Side-chain swaps in a minibinder against cobalt-precorrin 5A hydrolase

The starting design was a helical minibinder of 71 residues, modelled against a patch of helix, loop and strand on cobalt-precorrin 5A hydrolase from Burkholderiaceae. All structures and outcomes here are computed predictions, not laboratory measurements.

Target sequence: MKQFSIGIGCRQQVSAEAIEAAVLATLGKLGVQGANAFESIASISTIDSKAREPGLLTFCARHALMLHSFSREAIAACPGGMLRATASKAVQARFGVDGICEPCALLGAPGGSLVAGKTASPGVTVAIACLAEFCTQAPGARRLNPTTRT

Starting design: SSNFSVEENAEILKEIYKELERRYKEGDSKKELREVAERRMREYGITKEELIKAALKTMAPQLYFIVGLLN

Co-folded model of the target and the binder:
């Protein structure tokens, strides 16, 4: 069941293997493990400037995952991304990985919520949002709680 | 093989991707998406080899998605 939007920040020349490991580690925080872990992913999202990174493209193709990208302006307009938009230009230009993954995860899941905040590894950051239709919307219910009201 | 350039193939493949993206959001399985991609590519005479060539030249995420479906 495709319930997660994955936001990824990465540096130039990151390997597909580094991205895969980072995504699996972050899914592991949610108890998502094993051979079917990638089937829970609805999409991968990143910033426009990283949408053609060969490692990212290879990772997405390997798992038949859709890759979306968002403008710097769209990321900055996201609530968490707005705060990161005030970060120094040098930080944003040099690494591109910081301040990207959480807003991209949310932008790829309109009306959803962040369920795993930024997980950092060498050259890769990952965040996970739950799609709106898979987040419990009942008043008072926790969106991330697997034991919702039945 | 197709009668189109790499660039023309890439444009056609991006149009095919728009249909795939809509179906993906509507819940089509990987198998159903693969069947659609194969049918549409056949209609235009675009081979898997021409798809891969266009993907490598353009580095377009849309084409890489189609490559992944066919693997």
């Amino acid at each position: 069941m495709k319930q997660f939007s994955i936001g990824i920040g990465c540096r130039q020349q990151v390997s597909a293997e580094a991205i895969e490991a980072a995504v699996l580690a972050t899914l592991g925080k949610l108890g998502v493990q094993g051979a079917n872990a990638f089937e829970s992913i609805a999409s991968i999202s990143t910033i426009d400037s990283k949408a053609r990174e060969p490692g990212l493209l290879t990772f997405c193709a390997r798992h038949a995952l859709m890759l979306h990208s968002f403008s710097r302006e769209a990321i900055a307009a996201c609530p968490g991304g707005m705060l990161r938009a005030t970060a120094s230009k040098a930080v944003q230009a040099r690494f591109g990985v910081d301040g990207i993954c959480e807003p991209c995860a949310l932008l790829g899941a309109p009306g959803g919520s962040l369920v795993a905040g930024k997980t950092a590894s060498p050259g890769v950051t990952v965040a996970i949002a739950c799609l709106a239709e898979f987040c419990t919307q009942a008043p008072g219910a926790r969106r991330l709680n697997p034991t919702t009201r039945t | 093989s197709s009668n189109f350039s790499v660039e023309e193939n890439a444009e056609i493949l991006k149009e095919i991707y728009k249909e795939l993206e809509r179906r993906y959001k509507e819940g089509d399985s990987k198998k159903e998406l693969r069947e659609v991609a194969e049918r549409r590519m056949r209609e235009y005479g675009i081979t898997k080899e021409e798809l891969i060539k266009a993907a490598l030249k353009t580095m377009a995420p849309q084409l890489y998605f189609i490559v992944g479906l066919l693997n």

From the binder's first helix, Tyr17, Glu21 and Tyr24 gathered around target Met66. Tyr24 also lay against target Lys2 and Ala42 and hydrogen-bonded to the Ala42 backbone. Binder Lys30, in the second helix, rested on target Ala64. The binder's loop residue Met59, with Pro61, Tyr64 and Phe65 of its fourth helix, covered a largely nonpolar surface between target Ala51 and Leu67.

The first mutant combined M59W and F65Y. Binder Met59 had touched target Arg52, Pro54 and Leu57, and Phe65 had touched target Ala64, Leu65 and Met66. The predicted outcome for binding was a decline. The mutant could not be placed reliably on the target. Both swaps added bulk, which may have crowded the interface, but neither could be blamed alone.

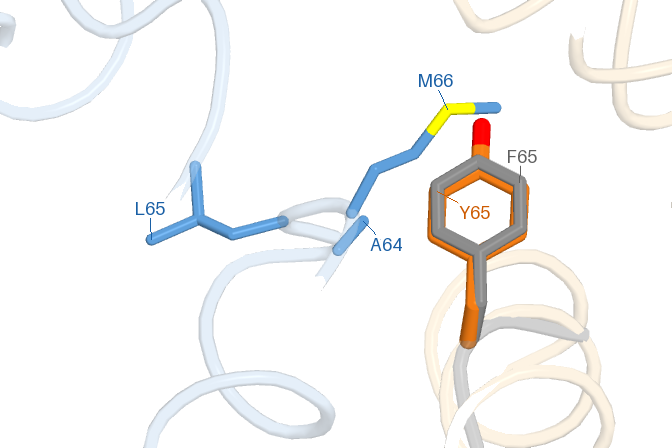
F65Y beside target Ala64, Leu65 and Met66, with the old side chain gray, the new one orange and the target's residues blue. The close-ups each come from a single predicted structure, whose polar contacts are dashed; some don't hold up in repeat predictions, and the text doesn't count them.

L20A and G68D changed binder Leu20, which grazed target Met66, and Gly68, which grazed target Ala61 and Ala64. The complex was predicted to be far looser than with the starting design. No dependable binding arrangement emerged. Aspartate may have pushed a charge into a tight nonpolar space, or losing leucine may have weakened the binder's own packing.

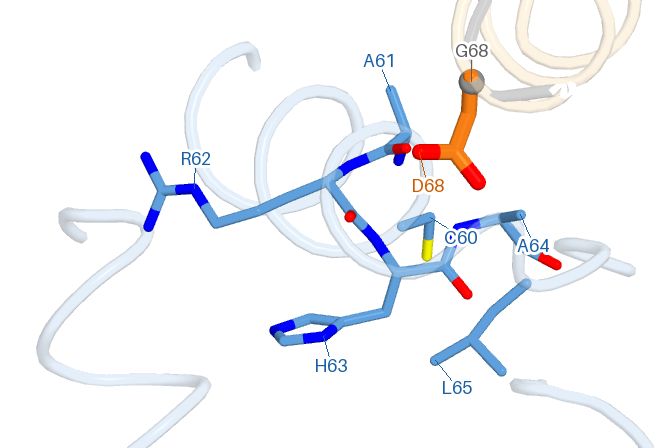
G68D laid onto the earlier design's pose, near target Cys60 through Leu65.

Y64F removed the hydroxyl from binder Tyr64, which lay against target Leu57 and Ala61. This swap was expected to leave the complex about as strong as before, and it was not kept. Phenylalanine still met Leu57 but no longer packed against target Ala61, suggesting that the hydroxyl added little.

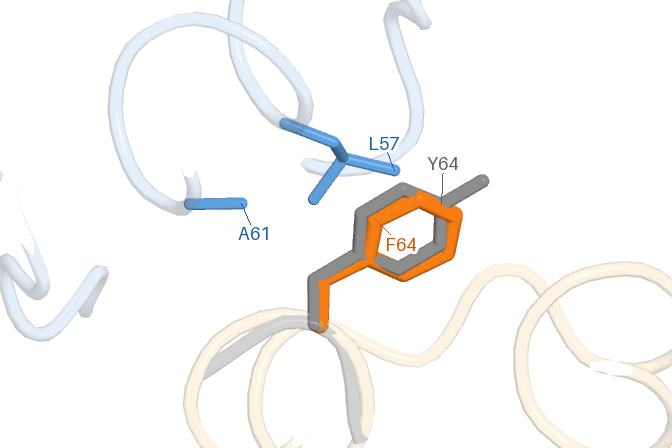
Y64F beside target Leu57 and Ala61.

P61S and Y64E came together. Binder Pro61 had contacted target Ala51, Leu57 and Leu67, sharing Leu57 with Tyr64. For predicted binding, the pair was very harmful. The binder's position became uncertain, plausibly because a small polar group and an acid made poor cover for the target's leucines.

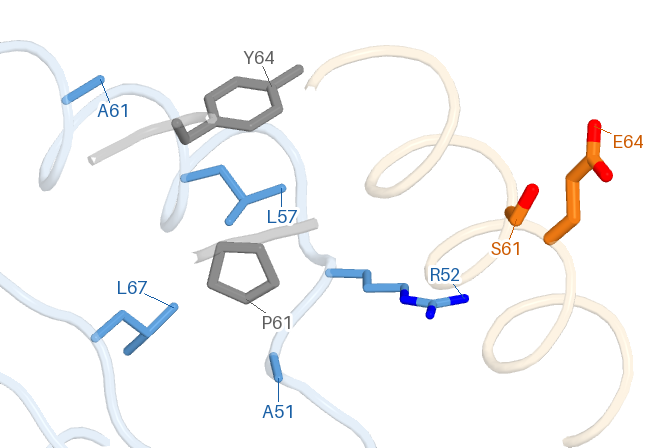
P61S and Y64E laid onto the earlier design's pose, with target Ala51, Arg52, Leu57, Ala61 and Leu67.

Another mutant carried E21S and F65Q, at two binder positions that both touched target Met66, with Phe65 also covering target Ala64 and Leu65. The computed outcome was a steep decline in binding, with no trustworthy pose. Glutamine probably could not replace the ring's broad nonpolar face, though shortening Glu21 may also have mattered.

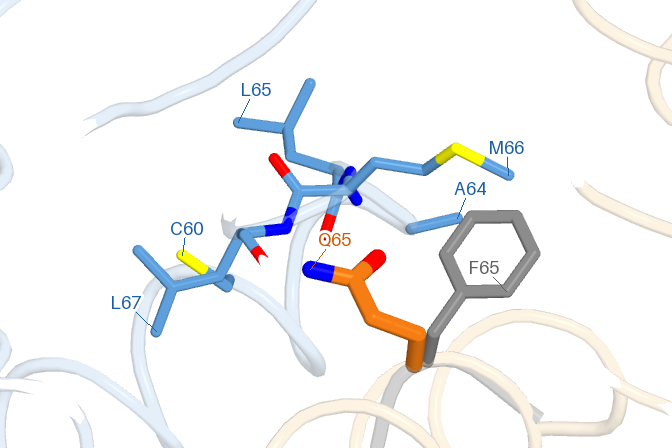
F65Q laid onto the earlier design's pose, near target Cys60 and Ala64 through Leu67.

P61A alone replaced the binder proline that sat against target Ala51, Leu57 and Leu67. The complex was predicted to be tighter, and this mutant became the best design so far. Alanine retained only the contact with Leu67, so extra packing did not explain the gain. A small, helix-friendly residue may have let the fourth helix settle more comfortably.

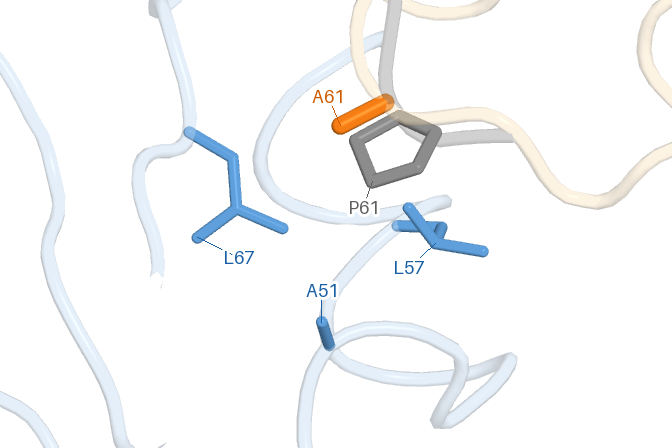
P61A beside target Ala51, Leu57 and Leu67.

On that background, A61M and F65N altered the binder alanine touching target Leu67 and the ring covering target Ala64 through Met66. The swaps were expected to weaken the complex greatly, and the new contacts could not be read with confidence. Loss of the aromatic ring was a plausible cause, as was crowding from the longer methionine.

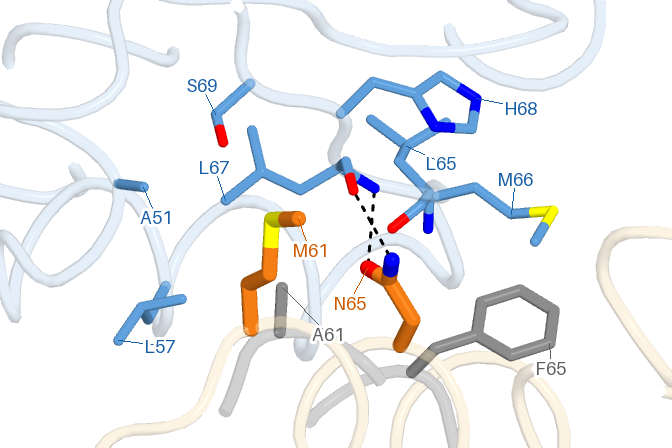
F65N and A61M with target Ala51, Leu57 and Leu65 through Ser69.

E38R and A60E changed binder Glu38, in the second helix, and Ala60, in the loop before the fourth. Neither had a lasting contact with the target. For predicted binding the pair was beneficial, and both swaps joined P61A in the best design so far. Glu60 formed a salt bridge with target Arg52, Arg38 stayed off the interface, and binder Lys30 gained a hydrogen bond to the backbone of target Ala64. The new charge pair was an appealing explanation, although A60E was not tested alone.

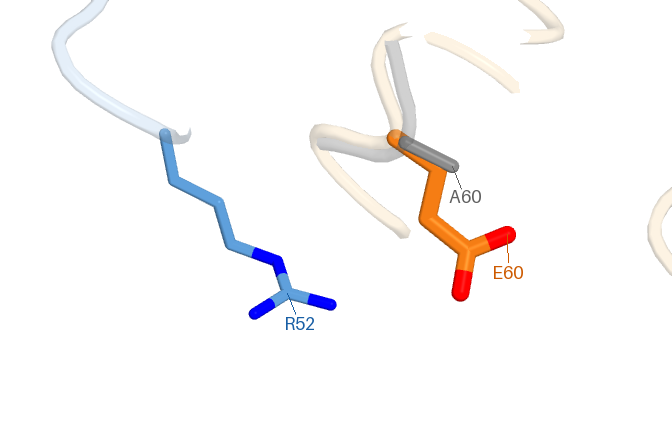
A60E beside target Arg52.

R40L replaced binder Arg40, a second-helix residue with no steady hold on the target. The modelled outcome was a large decline in binding from the best design so far. Leucine did not engage the target either, but the hydrogen bond from binder Lys30 to target Ala64 disappeared. The effect was presumably indirect, perhaps a shift in the helix that carried both binder residues.

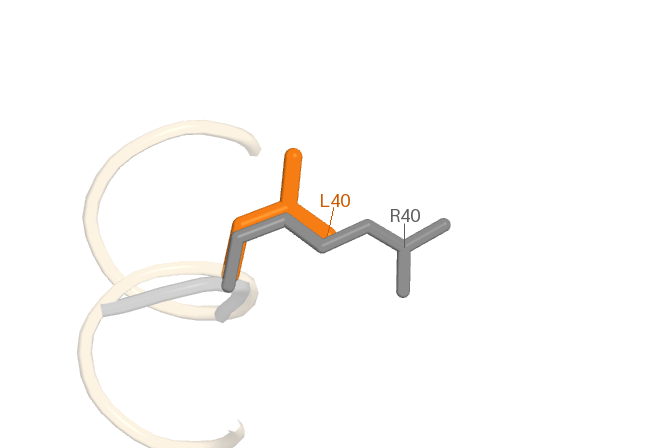
R40L, with no target residue close enough to be drawn.

M59W and A61Y put aromatic rings where binder Met59 met target Arg52, Pro54 and Leu57 and binder Ala61 met target Leu67. The complex was predicted to be much looser than with the best design so far. The rings reached the same partners, while binder Lys30 lost its bond to the target Ala64 backbone. Their bulk may have propped the binder out of position even as local contact survived.

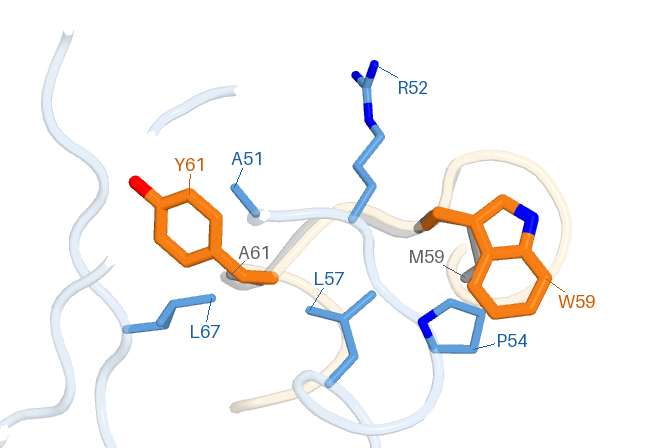
M59W and A61Y with target Ala51, Arg52, Pro54, Leu57 and Leu67.

D28A trimmed a binder loop aspartate, and R38E in the same mutant restored the original glutamate. Neither outgoing residue had consistently touched the target. The swaps were expected to strengthen the complex, and the best design so far now carried D28A, A60E and P61A. Ala28 brushed target Lys2, Glu38 remained clear of the target, and binder Tyr24 regained the packing against target Ala42 seen at the start. The altered loop may have helped seat Tyr24, but the two swaps' effects were not separated.

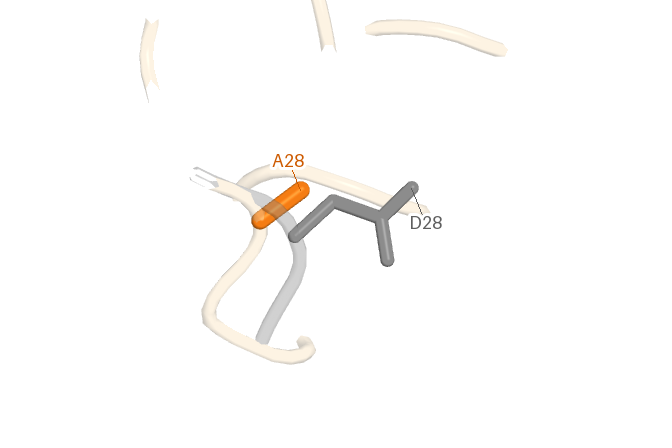
D28A, with no target residue near enough to appear.

G68V added a branched side chain at binder Gly68, which only skimmed target Ala61 and Ala64. For computed binding it was very harmful, and no reliable placement was found. Together with the earlier mutant containing aspartate here, this suggested that the fourth helix passed too close to the target to admit a side chain of that size, charged or not.

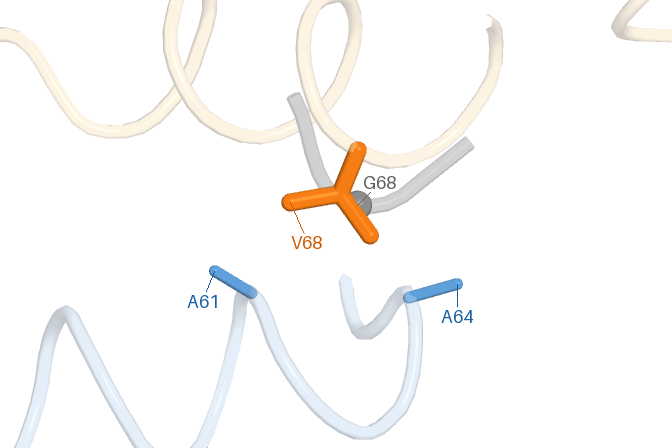
G68V beside target Ala61 and Ala64.

K30V shortened binder Lys30, which by then hydrogen-bonded to the backbone of target His63 while resting on target Ala64. The predicted outcome was a sharp decline in binding. Valine kept neither contact, most likely because it lacked both lysine's reach and an amino group to offer a backbone carbonyl.

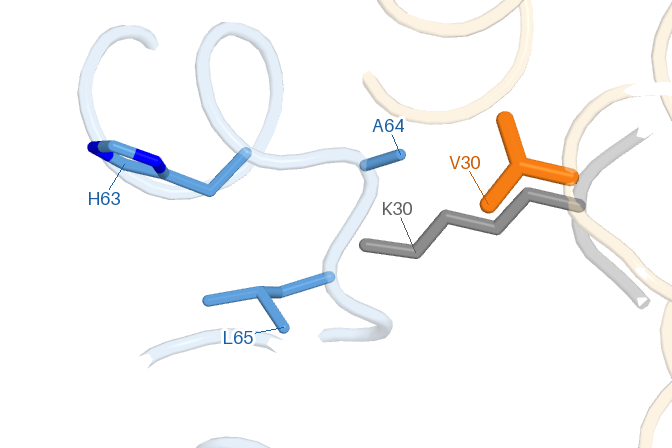
K30V near target His63, Ala64 and Leu65.

Y24S and M59T were made together. Binder Tyr24 had lain against target Lys2, Ala42 and Met66 and bonded to the Ala42 backbone, while Met59 had spanned target Arg52, Pro54 and Leu57. The modelled complex was far looser than with the best design so far. Ser24 only grazed Met66, and Thr59 held only Arg52. Both side chains seemed too short for their sites, and either loss could have driven the result.

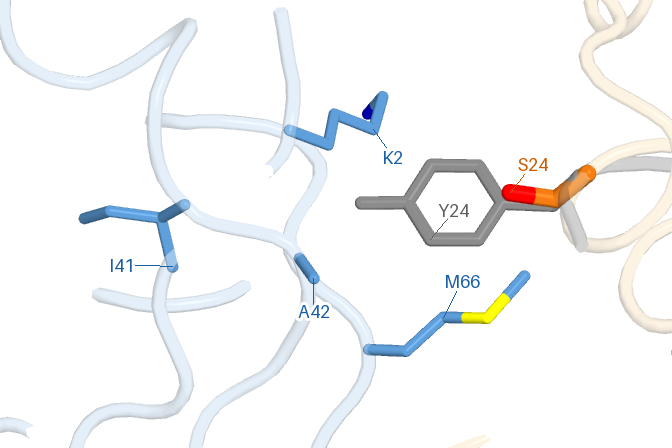
Y24S with target Lys2, Ile41, Ala42 and Met66.

Y64L and L69R changed the binder ring on target Leu57 and Ala61, and a binder leucine in light contact with target Ala64. They were expected to weaken the complex severely. The binding geometry was left uncertain. Leucine may have been a poor substitute for a flat ring, or arginine may have disturbed the packing around the fourth helix.

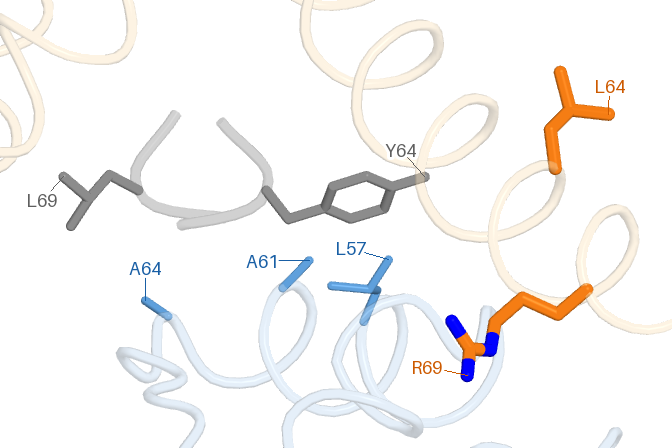
Y64L and L69R laid onto the earlier design's pose, with target Leu57, Ala61 and Ala64.

A28M and M59I replaced binder Ala28, which brushed target Lys2, and Met59, which lay across target Arg52, Pro54 and Leu57. For predicted binding, the combination was highly damaging. Met28 still only brushed Lys2. Ile59 packed against Arg52 and made a backbone hydrogen bond to it but lost Pro54 and Leu57, and binder Tyr24 lost its packing on target Ala42. The added hydrogen bond apparently did not repay the missing nonpolar contact.

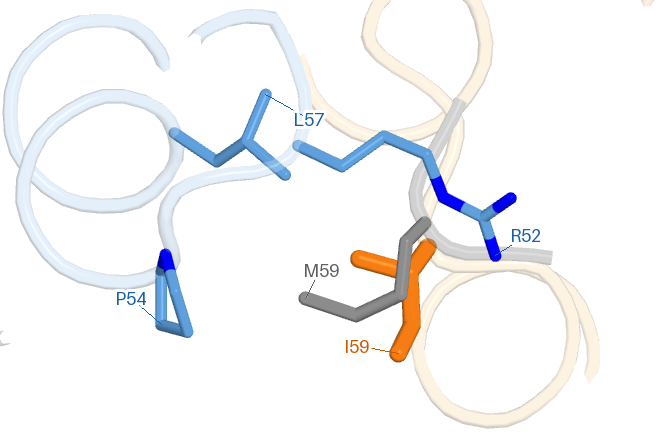
M59I beside target Arg52, Pro54 and Leu57.

T58W and Y64M changed binder Thr58, a third-helix residue just within reach of target Arg52, and Tyr64, which covered target Leu57 and Ala61. The computed outcome was a large decline in binding, without a convincing pose. Tryptophan's bulk or the loss of the ring at binder position 64 could each have been responsible.

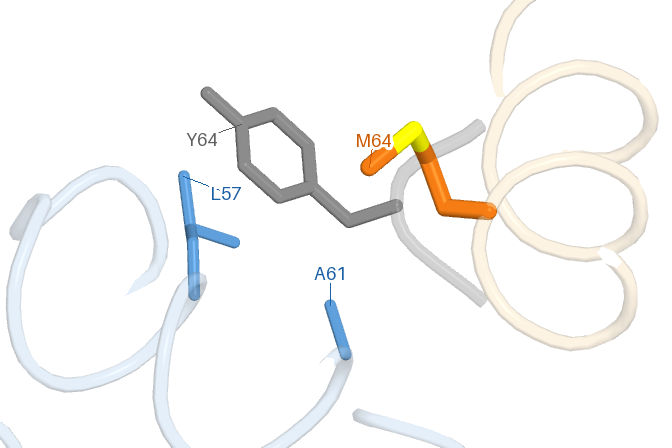
Y64M beside target Leu57 and Ala61.

The best design overall carried D28A, A60E and P61A. It was predicted to bind far better than the starting design, and its interface was modelled with confidence.

Final design: SSNFSVEENAEILKEIYKELERRYKEGASKKELREVAERRMREYGITKEELIKAALKTMEAQLYFIVGLLN

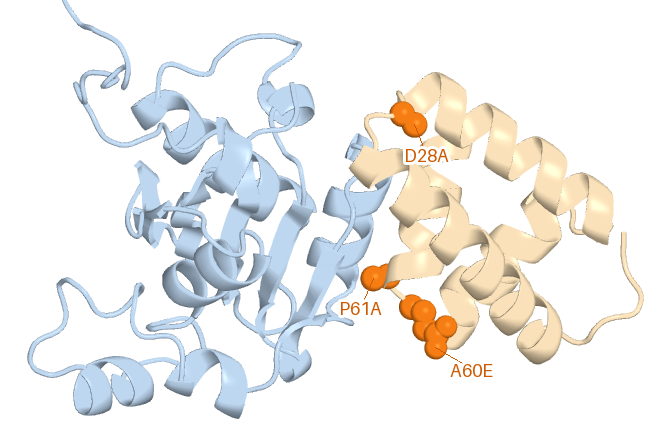
The whole final complex, with the target pale blue, the binder pale orange and the side chains that differ from the start as orange spheres.

The predictions favored a binder that covered the target's nonpolar surface from Pro54 to Leu67 with closely fitted side chains. On the binder, that meant flexible, unbranched methionine at 59, alanine at 61, an aromatic ring at 64, where tyrosine and phenylalanine served about equally, and phenylalanine at 65. Binder Tyr17, Glu21 and Tyr24 surrounded target Met66, while Tyr24 and Lys30 had the length to hydrogen-bond to the target backbone at Ala42 and His63. The preferences at binder positions 21, 24, 59 and 65 rested on paired swaps, and Tyr17 was never varied.

At the binder's rim, the predictions favored mutants containing Ala28 and Glu60, though each arrived with another swap and the salt bridge to target Arg52 was not among the final design's steady contacts. They disfavored valine in place of binder Gly68 or Lys30, along with mutants that put bulky residues at 61, tryptophan or branched residues at 59, or nonaromatic residues at 64 or 65. They also favored keeping binder Arg40, which mattered despite having no steady contact with the target.